# Shaping a minibinder around a TlpA reductase

A tryptophan sits in a loop immediately before the Cys-Ala-Pro-Cys motif of our target, a TlpA family protein disulfide reductase from Acidobacteriota. Its broad ring marks the site addressed by a 92-residue minibinder.

Target sequence: MRATARRAPDPALKSLDGQTHRLSALRGKIVVVSFWATWCAPCQEELPRLAQIAASYAGKPVEFVLVSIDDAKDRAKLQPALDRLHVPQQSWIGGDTDLMGRFGLGDIVPATAILDQQGEIVARIMGEARENDLRQPIDWLLAGKAGPTVPALTKRY

Starting binder: HISFREFMRRFREYFRRRWEEYKRMSEEEQARFLENFMREQGLSERSIENFLEEFRRLYPYIPEVKDEEDAFKHLKSMFMQYAFAGYDDDDQ

Predicted starting complex, target first:
């Protein structure tokens, strides 16, 4: 039997504090995976907005994960950028455009995937995410997928 | 009408050749440089104007440019989102 699930890739990636993470460790939670880079001006403009949205889901089973696609030589730039933007989330490192492609997000940052509680990708946003691009899928999943389905792909370019 | 893929193929080579000059340009000079290229490729005035508006808005968020590859990646993202946004981007 062929697997038809749109299960997110599950690489082992480190966060800036050196700990190793996998998306599979977040099963049971809704996961928002946002790809960014320090050289990406639209990403840096978007991140504070994403952090505010994340804060509005505090106490709910929703996890926001940042994945940098910066090369290893540029890792020292990540934390200063997050601090400057007042983004409290730690970034995972070691992402790249191949990983984005495995999410079905192309190779242009910013890009975002929203995973259900089983790690299935239910929404992908290619380009800058608008507030409702994030809230509608998150709220739909929190409601147990009640109501109208959400777009599986939103391309903002 | 040029596709994004063909536009970027042409820009890749052009930008690599002009990188040393580009990195020394002011914001306004960079904007004119990019405008001239887009116009030469036949992009619509609306697409050019949208790109330039966003380029100027986002300029303060551009980190210090360190090498040609990072600048190219940034500009590729900008072109895709602001010059090629909208219609039938794979069917020109």

All structures and binding effects here are computed, and only experiments could confirm them.

That tryptophan is the target's W39. The binder's third helix lies across the target's A41, P42 and E45, while its fourth runs from W39 toward I108, E128 and Y157. Each new design makes substitutions in the working design, the best so far, and is compared with it.

## Helices 3 and 4 around E45, I108 and E128

What happens with R57→M in the binder's third helix? Predicted binding is reduced. The arginine forms a salt bridge with the target's E45, which methionine, long but uncharged, cannot do. The variant has no reliable pose, so the lost charge pair is only a likely explanation.

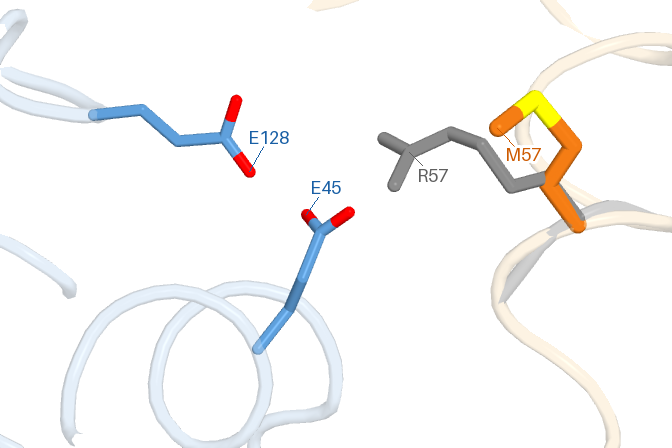
R57→M overlaid on the earlier pose near target E45 and E128, with the old side chain gray, the new one orange and target residues blue. In every panel, a dashed line is a polar contact in that particular model; some don't hold up in repeat predictions, and the text doesn't count them.

How does the binder fare with Y61→N + M80→V, one in each helix? The modelled interaction gets weaker. Binder Y61 rests against the target's A41 and E45, and M80 against its I108 and Y157. Both replacements are smaller and may cover less surface, but the new pose is uncertain and neither can be blamed alone.

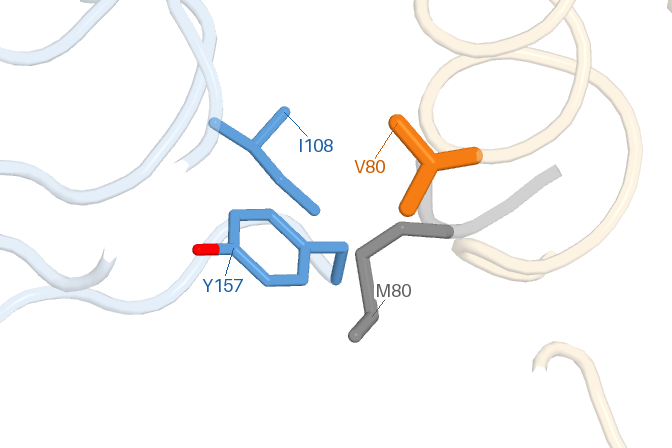
M80→V beside the target's I108 and Y157.

What about Y82→D in helix 4? This design scores below the working design. The tyrosine hydrogen-bonds to the target's E128. Aspartate is much shorter and would bring negative charge toward a glutamate, a plausible cause, although the model cannot place this variant with confidence.

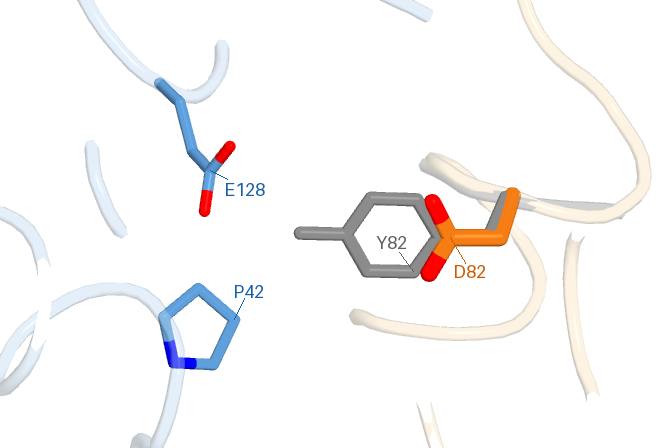
Y82→D superimposed on the earlier pose, with target P42 and E128.

Does the conservative R57→K make a difference? It is expected to hurt, and again the pose is unsettled. Lysine keeps the positive charge, so charge alone seems insufficient. Arginine's longer reach and flat, hydrogen-bonding tip may suit the target's E45 better.

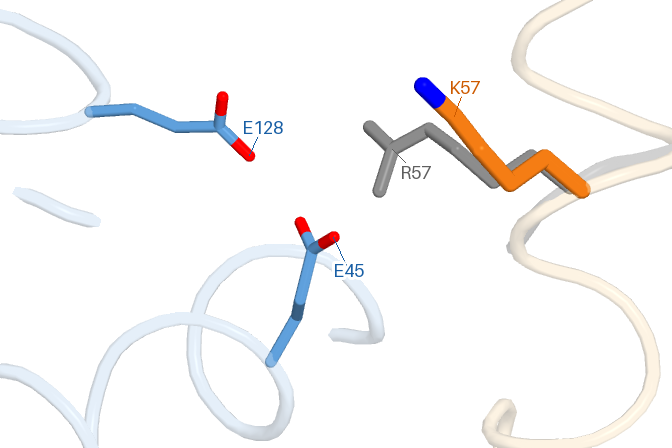
R57→K laid onto the earlier pose near target E45 and E128.

And one position along, what does L58→R do? Predicted binding drops, with no dependable pose to inspect. The leucine nestles against the target's A41, P42 and E45, a spot that may prefer a compact nonpolar group to a long charged one. The starting binder remains the working design.

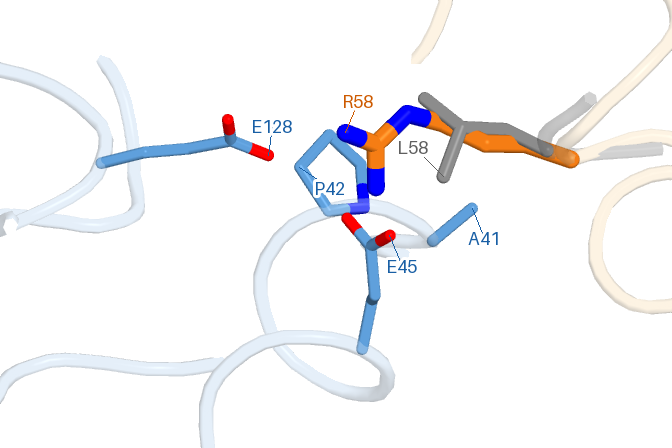
L58→R overlaid on the earlier pose, with target A41, P42, E45 and E128.

## Along helix 4, from W39 to Y157

What follows from D70→N, early in helix 4? The modelled interaction gets much stronger. The aspartate lies against the target's W39 but also near its D74, acid beside acid. Asparagine keeps the ring contact and hydrogen-bonds to D74, so a repulsion has probably become an attraction. The gain comes even though binder D67 now sits near that same acid. We carry N70 forward.

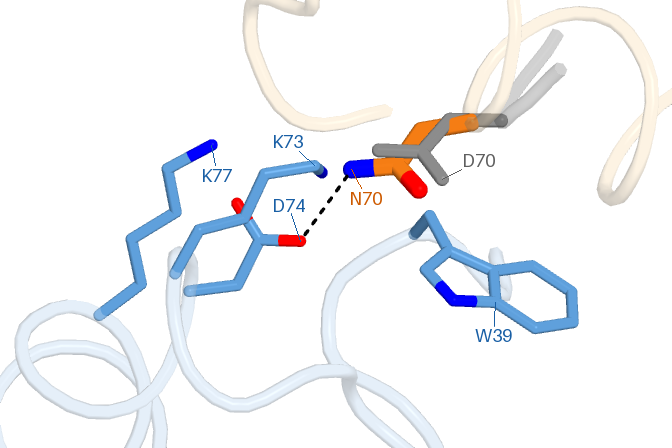
D70→N among the target's W39, K73, D74 and K77.

One turn further on, how does the binder's K73→V fare? It scores far below the working design. The lysine lays its hydrocarbon stem on the target's W39 and pairs its charged tip with the target's D71. Short, neutral valine is poorly equipped for either job, though without a trustworthy pose this remains inference.

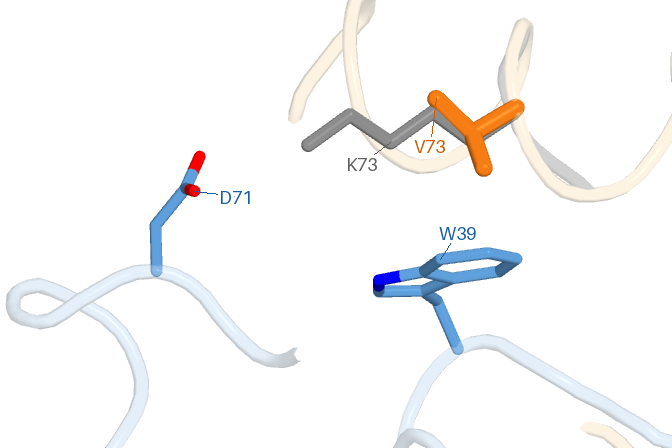
Binder K73→V superimposed on the earlier pose near target W39 and D71.

What does M80→R bring, later in the same helix? Predicted binding is improved. Like methionine, arginine lies against the target's I108 and Y157, but it also puts positive charge near the target's K155. The contacts do not explain this gain. R80 joins the working design.

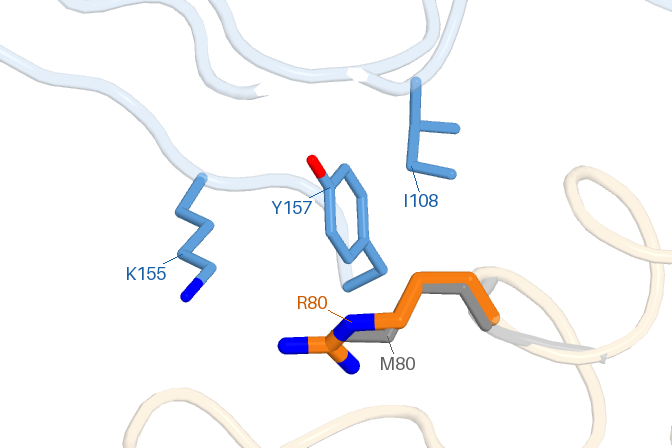
M80→R with the target's I108, K155 and Y157.

## The interface near E45, D107 and K155

In this new setting, what comes of L58→R + K76→I? The pair is expected to hurt. Binder R58 forms salt bridges with the target's E45 and E128 and still touches P42, but gives up leucine's snug contact with A41 and E45. In helix 4, I76 loses the lysine's salt bridge to target D107 and its contact with I108, with nothing steady in return. Either substitution could be responsible, and new salt bridges evidently do not guarantee a predicted gain.

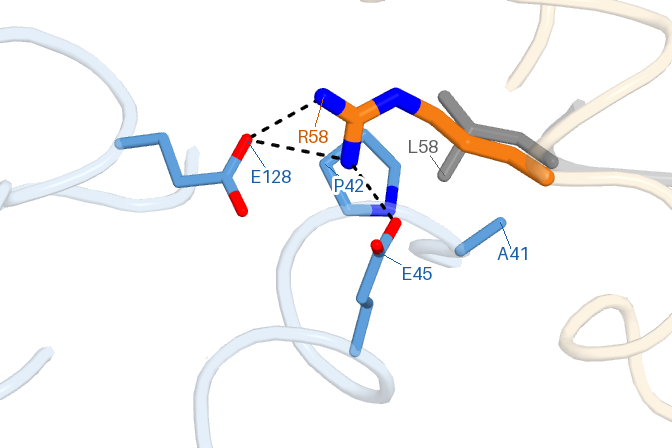
L58→R beside target A41, P42, E45 and E128.

How about R57→G + Y87→W, the latter in the binder's tail loop? Predicted binding is greatly reduced. Glycine gives up the salt bridge to the target's E45 and tends to loosen helices, while position 87 only grazes the target's K155 with either ring. The other results at 57 make glycine the natural suspect, but this design does not separate the effects.

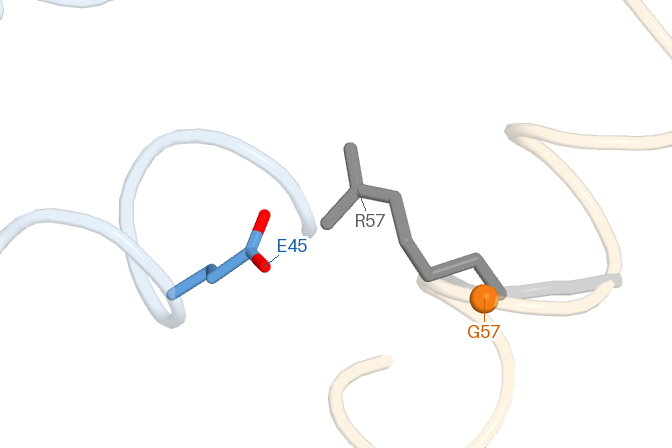
R57→G next to the target's E45.

## Helix 4 over the W39 and V109 loops

Back at the binder's position 73, what does K73→R do? Predicted binding is essentially unchanged. Arginine preserves both the contact with target W39 and the salt bridge to D71, so either long, positive side chain seems to serve. The working design keeps lysine.

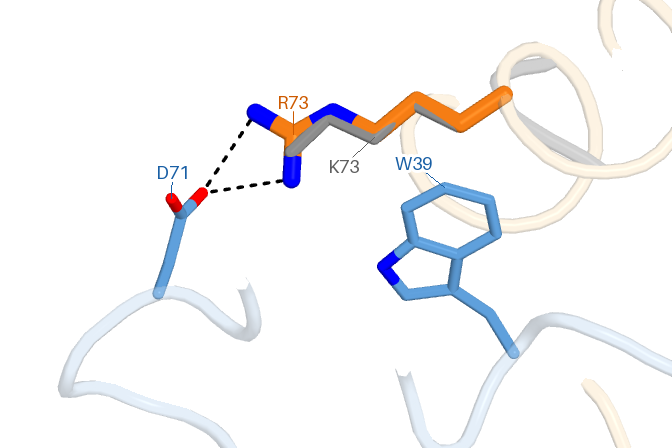
Binder K73→R with target W39 and D71.

What happens with Q81→E, near the end of helix 4? The modelled interaction becomes far weaker. In the working design, the glutamine rests against the target's I108 and Y157 and hydrogen-bonds to the backbone of V109. Glutamate trades these for a hydrogen bond to the backbone of target E128, close to that residue's own negative charge. Lost packing and repulsion probably both contribute.

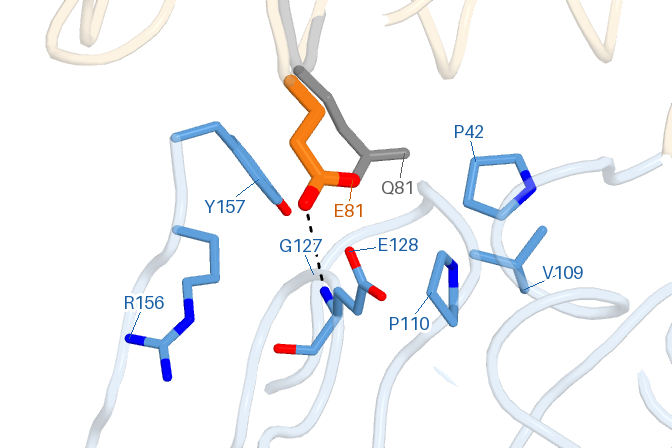
Q81→E amid target P42, V109, P110, G127, E128 and Y157.

And if the binder's charge is reversed with K73→E? This is expected to hurt badly. Glutamate still touches the target's W39, but the salt bridge with D71 disappears, and binder Q81 loses its contact with target I108. Together with the valine and arginine results, this suggests that position 73 needs positive charge.

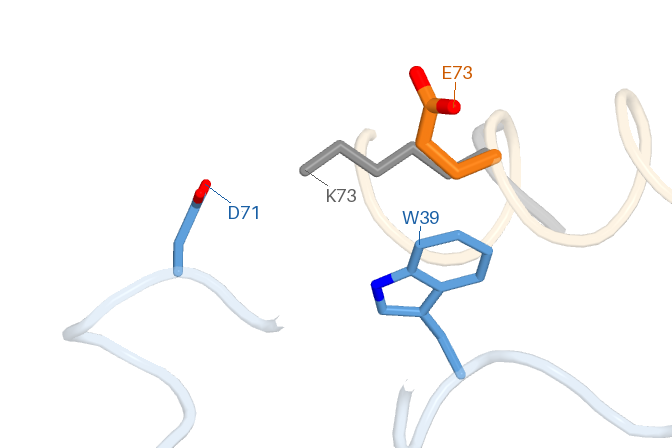
Binder K73→E beside target W39 and D71.

Next door, what is the effect of H74→M? The design scores about level with the working design, which stays as it is. The histidine touches the target's W39 and A41 and hydrogen-bonds to the W39 backbone. Methionine keeps only the packing against W39, so either histidine's other contacts add little or the nonpolar chain makes up for them.

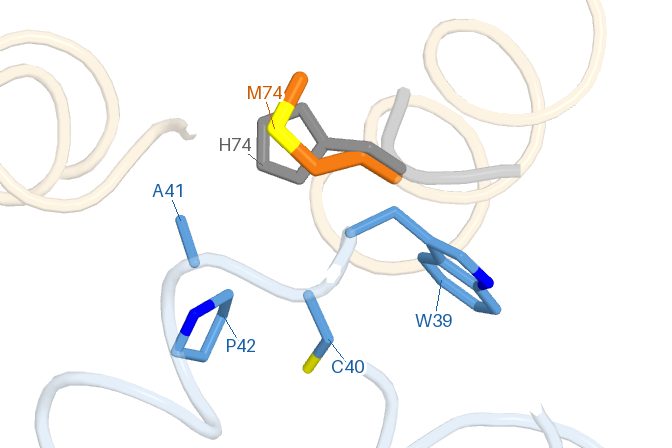
Binder H74→M near target W39, C40, A41 and P42.

What does Q81→L make of position 81? It is expected to help. Leucine gives up the hydrogen bond to the target's V109 backbone but keeps I108 and Y157 and also reaches P42. Meanwhile, binder H74 gains a hydrogen bond to the backbone of target A41. The surroundings of 81 seem to reward nonpolar packing, consistent with glutamate's poor showing. L81 is kept.

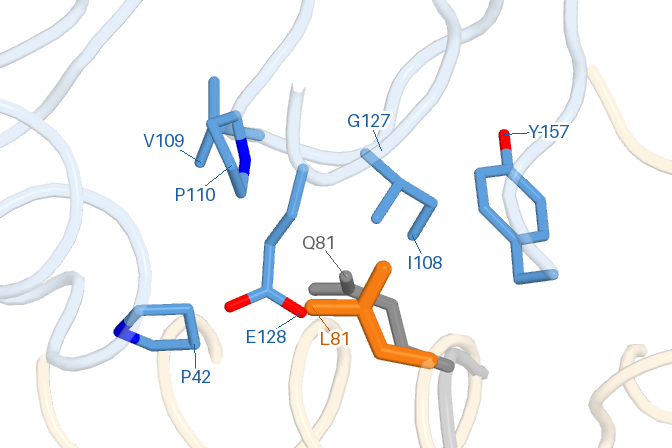
Q81→L among target P42, I108, V109, P110, G127, E128 and Y157.

What do we get from P63→A + H74→N, in helices 3 and 4? The pair scores above the working design. Alanine gives up the proline's contact with target W39. Asparagine still touches W39 and hydrogen-bonds to the A41 backbone, but loses histidine's W39 backbone bond and its packing with A41. Elsewhere, binder Y82 settles against target E128. Alanine suits a helix better than proline, which may matter, but the contacts offer no clear explanation and neither substitution can claim the credit. Both are retained.

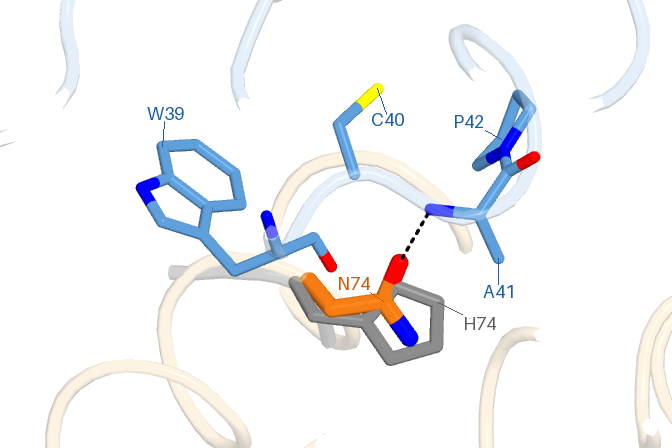
Binder H74→N with target W39, C40, A41 and P42.

## The whole interface

The best design overall carries P63→A + D70→N + H74→N + M80→R + Q81→L. It scores far above the starting binder, and its interface is predicted with confidence.

Final binder: HISFREFMRRFREYFRRRWEEYKRMSEEEQARFLENFMREQGLSERSIENFLEEFRRLYPYIAEVKDEENAFKNLKSMFRLYAFAGYDDDDQ

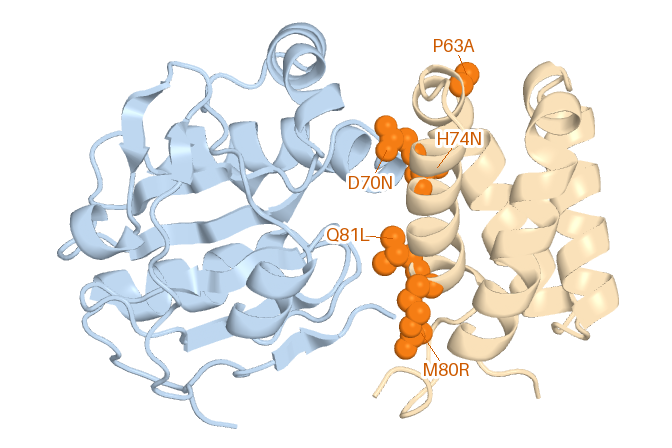
The final complex, with the target pale blue, the binder pale orange and side chains that differ from the start as orange spheres.

So what does this target want? Around its W39, the predictions favor a neutral hydrogen-bonding amide at binder position 70, facing target D74, and lysine or arginine at binder 73, reaching target D71. Binder 74 is more permissive: histidine and methionine score alike, and asparagine features in the best design.

Over the target's A41, P42 and E45, they favor arginine at binder 57 and leucine at 58. Toward its I108, Y157 and E128, they favor arginine over methionine at 80, nonpolar leucine at 81 and tyrosine at 82. Binder Y61 and K76 look worth keeping, though each was changed only as part of a pair.

The predictions argue against acids at binder 70, 73, 81 and 82, all near the target's own acids. They also disfavor arginine at 58, valine at 73, and replacing R57, even with lysine.